Interviewer: The surface in question is a mostly helical patch, mixing charged and hydrophobic side chains, on a stress-response A/B barrel domain-containing protein from Actinomycetes. A nanobody covers it.

The target is: MIVHTLIYRFPETTRAEDLDAFFAAARELVVSTGLMTGFDVKPHLMLPADERARGMTAAYIVQFACDDLEALAKFSELPAVFDFITDWKERLGFEAAYANHEQLDLTPASYCTLPGDDPRTPSRTSRSDGAPGPTSRVESQ

The starting nanobody is: QVQLVESGGGLVQVGGSLRLSCVVSGSVSISLRTGWYRQAPGKRREMVADIFTSGRLDYAGSVKGRFTISRDNAKKTSYLQMNNVKPEDTGVYYCRLLFDESYWGQGTQVTVSS

Computed backbone of the complex, before any changes:
């Protein structure tokens, strides 16, 4: 599964109604292509540390997914997609960054053990000392 | 199989009004950029009016203040209200929708007579 992730920053003067309209229109565009298997948007969760951030903090994150990179490439080349972005960016003045990636696996490493994979791993505590040594073979994932 | 069907063309007197309709069918949203173009005999097809996904409107200078584009998403229909028509408005009017390419209707004839 291939995921397209966007993060957005909007001017502080952007009205909530305009944000709602933008994301509703984005969802409709993505769904109407028939190329994507999902679409979601979430707001940034504010923390006090944001005031000390050394980079950009975004206001929203969007993800949508598809079966393979070919579907995403076809989506990215649609004239309607380019037109949508150009039109809304002109109206709202937002900035965005994006990445195309495989679905992330946030499972802790202790949960990612394959059946029968462990016997070939250099012992679970293969080196107890602090100094890093040459890495032995990692069991398959 | 996006299809666009124009209607509402015909004969109209100078200074009169006419309303064109374009019904969109197929697996596509009318919320995409839609527009109206026209072609007079021996002339190139020219943009008359566009409506963008954000609701932004654009008009040719020759029709500003006389023509109005609109859409009804529930009916999947685009409209061109033509007021105070002039002889130079005579031509075949085409509806356009932008998706993976431009889709066009077959056109509806507008003839302005004195």

How do they meet?

Designer: Every structure and binding effect here is computed, not measured. Numbering runs sequentially along each chain, and residues are the nanobody's unless I assign them to the target. CDR1 reaches target Glu28 and Asp83, CDR2 gathers around target Asp87, and CDR3 lies against target Thr33, Pro79 and Ala80. Each trial is compared with the parent sequence, the best design so far.

Interviewer: What does Ser31Ala/Leu32Pro do in CDR1?

Designer: Ser31 grazes target Glu28, and Leu32 grazes target Leu29 and Ala80. The pair is predicted to be very harmful. No reliable pose emerges, perhaps because even lightly touching residues help shape the loop.

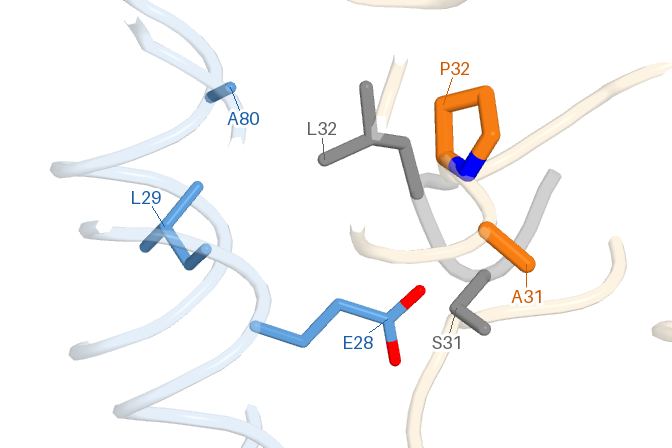
Ser31Ala/Leu32Pro overlaid on the parent pose, with old side chains gray, new ones orange, and target Glu28, Leu29 and Ala80 blue. The close-ups each come from a single predicted structure, whose polar contacts are dashed; the text counts only contacts that most of the models share.

Interviewer: And Leu32Met/Arg33Tyr?

Designer: Beside the lightly engaged Leu32, Arg33 forms a salt bridge with target Asp83. This is a far poorer predicted binder, with no dependable placement. Tyrosine cannot supply the positive charge, a plausible cause, though methionine may contribute.

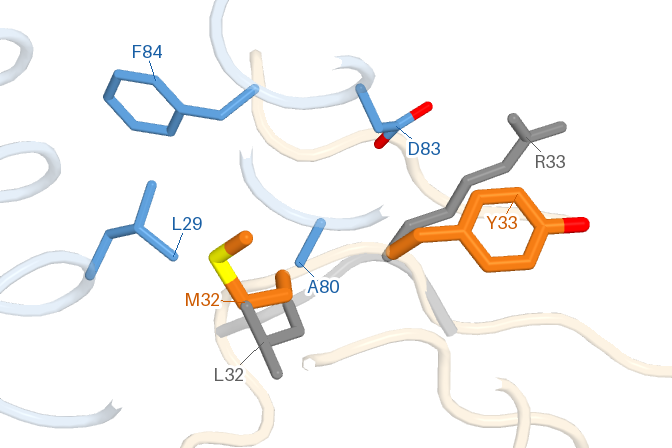
Leu32Met/Arg33Tyr overlaid on the parent pose, near target Leu29 and Asp83.

Interviewer: What about Thr53Trp/Ser54Trp in CDR2?

Designer: Thr53 rests on target Phe84 and hydrogen-bonds to target Asp87 and Trp88. Ser54 bonds to target Asp87 and Arg91 and leans on target Trp88. The variant is far inferior by the score, and its pose is uncertain. Two large rings probably cannot fit where small hydroxyl side chains sit.

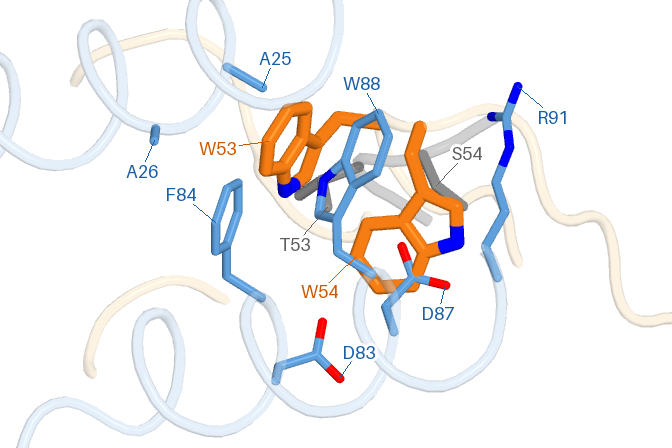
Thr53Trp/Ser54Trp overlaid on the parent pose, near target Phe84, Asp87 and Trp88.

Interviewer: How does Thr53Ile/Arg56Lys fare?

Designer: Both original residues engage target Asp87, Thr53 by a hydrogen bond and Arg56 by a salt bridge. The change is predicted to be strongly harmful, leaving no trustworthy pose. Isoleucine lacks the hydroxyl and lysine has less reach, so either might disrupt that polar network.

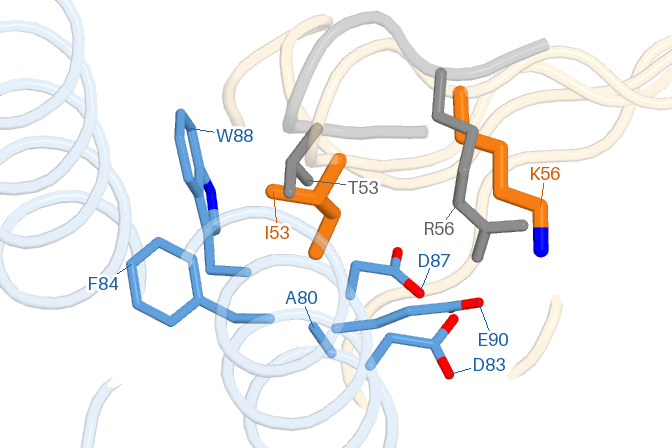
Thr53Ile/Arg56Lys with target Phe84, Asp87 and Glu90.

Interviewer: And Ser29Gly/Leu98Val?

Designer: Ser29 hydrogen-bonds to target Glu28, while Leu98 in CDR3 lies against target Pro79 and Asp83. The result is a poorer predicted binder. Gly29 only brushes target Glu28, and Val98 keeps just target Pro79. Shortening these side chains seems to sacrifice useful contact.

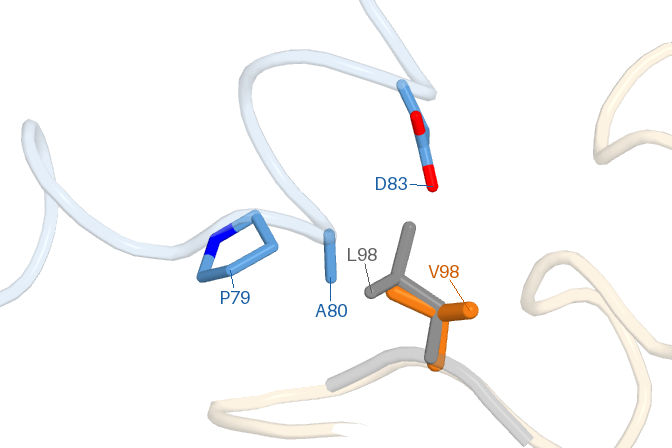
Leu98Val with target Pro79, Ala80 and Asp83.

Interviewer: What happens with Ser29Arg/Leu32Ile?

Designer: Ser29 has its bond to target Glu28, and Leu32 skims target Leu29 and Ala80. By the score, this pair is far inferior. It cannot be placed reliably; arginine may be too long for serine's spot, or isoleucine's branching may disturb the loop.

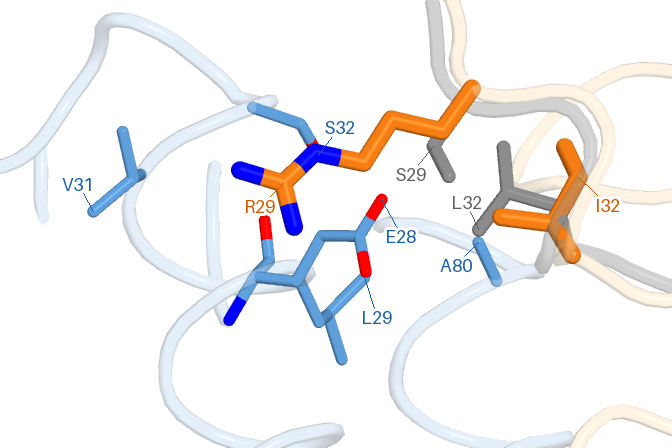
Ser29Arg/Leu32Ile overlaid on the parent pose, near target Glu28 and Leu29.

Interviewer: And Leu32Arg/Ser54Asn?

Designer: Leu32 sits by nonpolar target Leu29 and Ala80, and Ser54 bonds to target Asp87 and Arg91. This is a much poorer predicted binder, with no settled pose. A charge among nonpolar neighbours could be costly, as could a larger group at position 54.

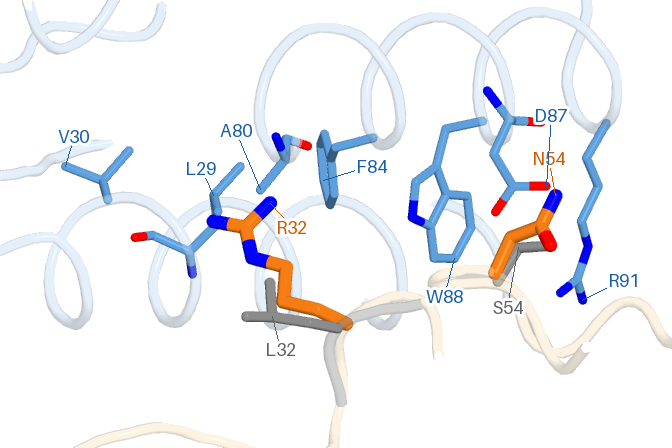
Leu32Arg/Ser54Asn overlaid on the parent pose, near target Leu29, Asp87 and Arg91.

Interviewer: What of Ser54Thr/Leu98Ile?

Designer: Ser54 makes those same bonds, and Leu98 covers target Pro79 and Asp83. The substitutions are predicted to be harmful. Thr54 keeps the bonds and adds packing, but Ile98 only skims target Pro79, Ala80 and Asp83. That suggests the loss lies at position 98, although the trial does not isolate it.

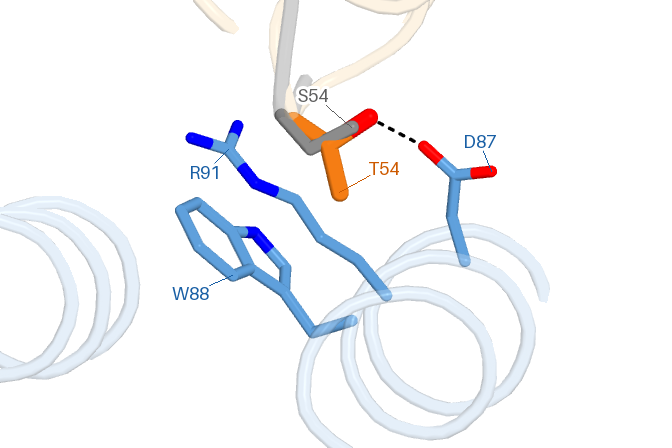
Ser54Thr with target Asp87, Trp88 and Arg91.

Interviewer: How about Ser27Gly/Phe99Leu?

Designer: Ser27 brushes target Ser32. Phe99 rests on target Thr33 and shares a backbone hydrogen bond with target Ala80. This is a better predicted binder and becomes the parent sequence. Leu99 keeps both contacts and adds target Ser32, which Gly27 still only brushes. Val28 now packs against target Ser32, the Ser29 backbone bonds to it, and Leu32 settles onto target Leu29. A smaller residue at 99 or a more flexible one at 27 may let CDR1 sit closer.

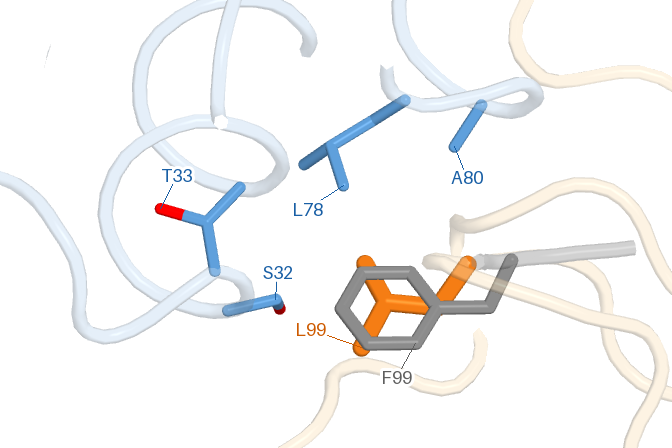
Phe99Leu with target Ser32, Thr33, Leu78 and Ala80.

Interviewer: And Leu32Ile/Leu98Met?

Designer: Leu32 now rests on target Leu29, and Leu98 on target Pro79, Ala80 and Asp83. The pair is predicted to be very harmful, and no convincing pose remains. Both replacements are hydrophobic, so shape probably matters at one or both sites.

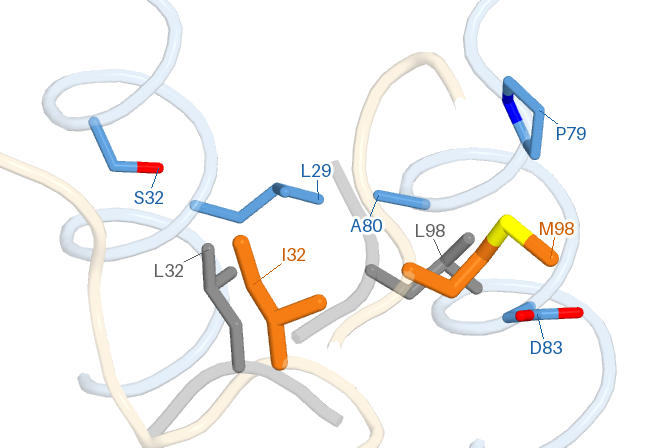
Leu32Ile/Leu98Met with target Leu29, Pro79 and Asp83.

Interviewer: What does Phe52Tyr/Ser54Trp do?

Designer: Phe52 lies against target Asp87, to which Ser54 hydrogen-bonds. The variant is far inferior by the score. Its placement is unresolved, but crowding by tryptophan is a reasonable guess.

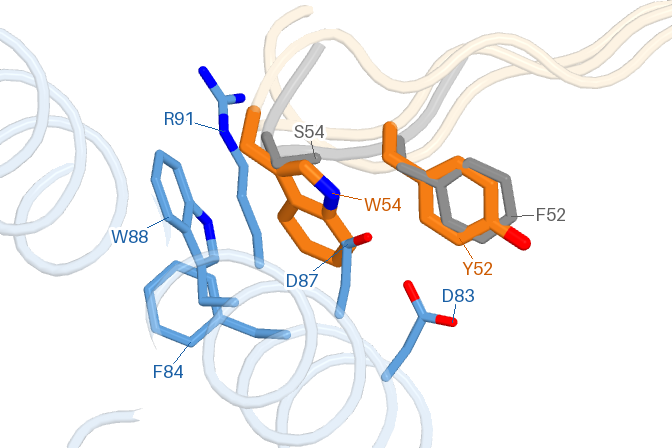
Phe52Tyr/Ser54Trp overlaid on the parent pose, near target Asp87, Trp88 and Arg91.

Interviewer: And Ser29Arg/Phe52Tyr?

Designer: Ser29 bonds to target Glu28 and Ser32, and Phe52 touches target Asp87. This is a far poorer predicted binder, without a credible pose. Each substitution also appears in an earlier losing pair, so the blame cannot be assigned.

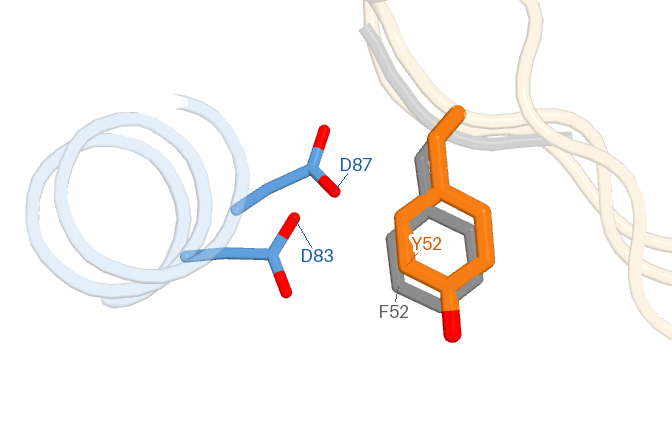
Phe52Tyr overlaid on the parent pose, near target Asp83 and Asp87.

Interviewer: What about Phe52Arg/Leu57Ile?

Designer: Phe52 sets its ring against target Asp87, while Leu57 has no lasting target contact. The pair is superior by the score and is carried forward. Arg52 keeps that packing and adds a salt bridge to target Asp83, while Arg56 switches its bridge from target Asp87 to target Glu90. Ile57 remains unengaged, so a positive charge on this acidic helix is the likelier explanation.

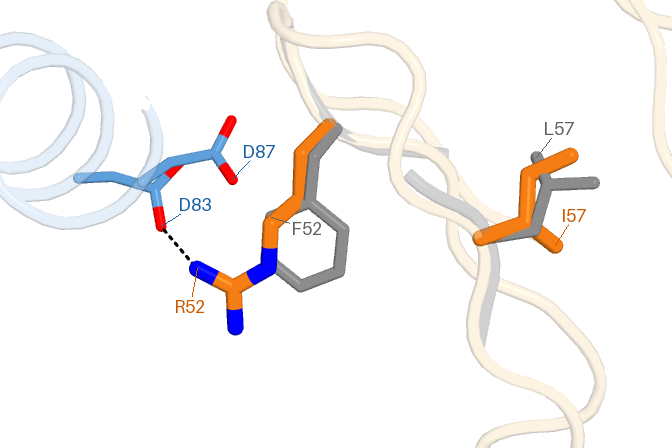
Phe52Arg/Leu57Ile with target Asp83 and Asp87.

Interviewer: How does Gly27Ser/Val28Thr fare?

Designer: Gly27 grazes target Ser32, and Val28 packs against it. The change is predicted to be strongly harmful. Ser27 still grazes that residue, but Thr28 only skims target Val31 and Ser32. Ser29 loses its backbone bond to target Ser32, and Leu99 leaves target Thr33. Added polarity or lost flexibility may unseat both loops.

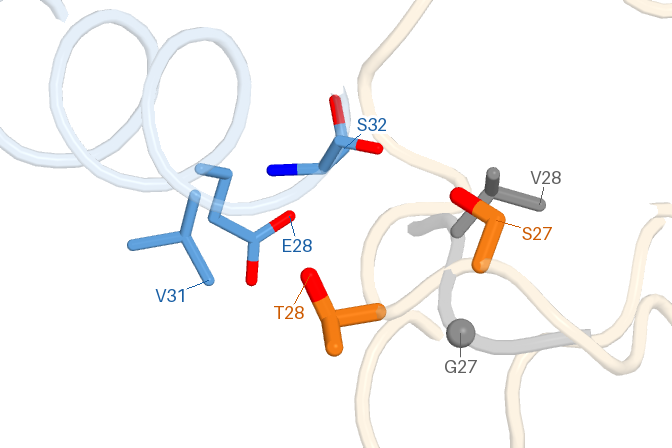
Gly27Ser/Val28Thr with target Glu28, Val31 and Ser32.

Interviewer: And Thr53Ser/Glu101Gly?

Designer: Thr53 currently rests on target Phe84 and bonds to target Trp88; Glu101 makes no consistent contact. The pair is predicted to be helpful and joins the parent sequence. Ser53 keeps those contacts, adding packing against target Trp88 and a backbone bond to target Asp87. Gly101 brushes target Pro79. Dropping a methyl may let CDR2 nestle closer, though removing a negative charge near an acidic surface could also help.

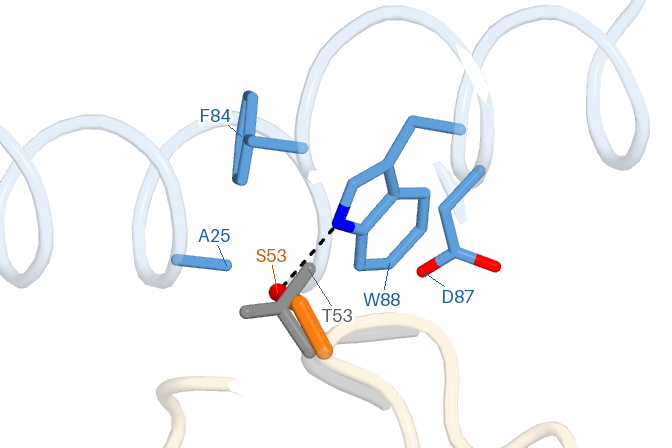
Thr53Ser with target Phe84, Asp87 and Trp88.

Interviewer: What happens with Leu32Tyr/Ser53Ala?

Designer: Leu32 rests on target Leu29, and Ser53 engages target Phe84, Asp87 and Trp88. This is a much poorer predicted binder. Tyr32 contacts target Leu29 and Ala80 and bonds to target Ser32, but Val28 and Ser29 lose their hold on that serine, and Leu98 leaves target Ala80. Ala53 keeps target Phe84 and makes backbone bonds to target Asp83 and Asp87, yet loses target Trp88. Arg56 regains its bridge to target Asp87. The new contacts apparently do not repay those displaced.

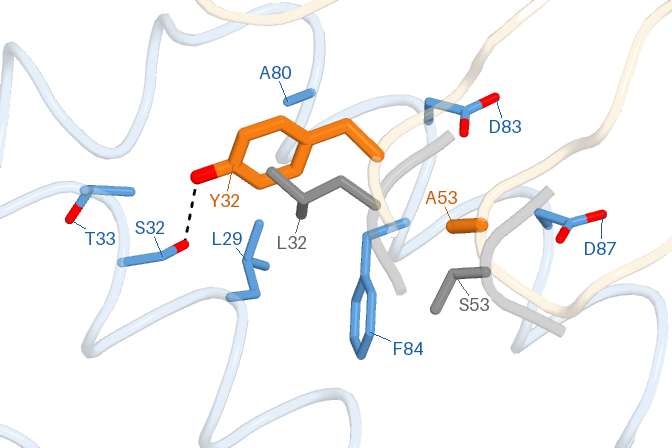
Leu32Tyr/Ser53Ala with target Leu29, Ser32, Phe84 and Asp87.

Interviewer: Which design is best overall?

Designer: The one carrying Ser27Gly/Phe52Arg/Thr53Ser/Leu57Ile/Phe99Leu/Glu101Gly. It is a far better predicted binder than the start, with a confidently modelled interface.

Its sequence is: QVQLVESGGGLVQVGGSLRLSCVVSGGVSISLRTGWYRQAPGKRREMVADIRSSGRIDYAGSVKGRFTISRDNAKKTSYLQMNNVKPEDTGVYYCRLLLDGSYWGQGTQVTVSS

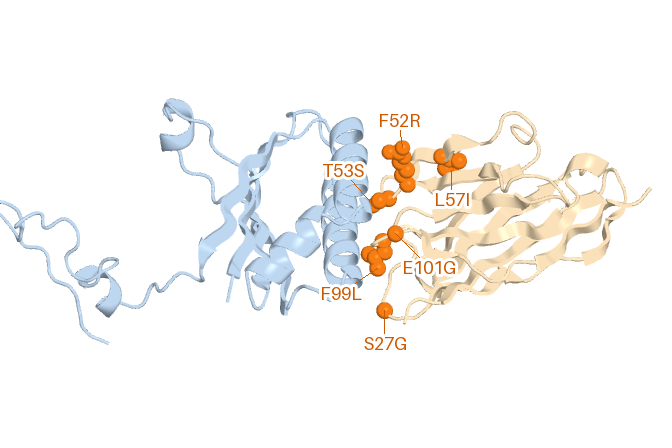
The final complex, with the target pale blue, the nanobody pale orange and substituted side chains as orange spheres.

Interviewer: What does this target want from a binder?

Designer: The predictions favor positive charge along the acidic helix, with Arg33 and Arg52 at target Asp83 and Arg56 at target Glu90. They favor small hydroxyl residues for hydrogen bonding: Ser53 and Ser54 around target Asp87, Trp88 and Arg91, and Ser29 at target Glu28 and Ser32. Packing comes from Val28, next to a flexible Gly27, and from leucines at 32, 98 and 99, which cover target Leu29, Pro79 and Thr33 respectively.

They disfavor bulk at 29, 53 and 54, losing the charge at 33 or the hydroxyl at 53, and even conservative replacements of Val28, Leu32 or Leu98. Because every trial pairs two substitutions, each single-position preference remains an inference.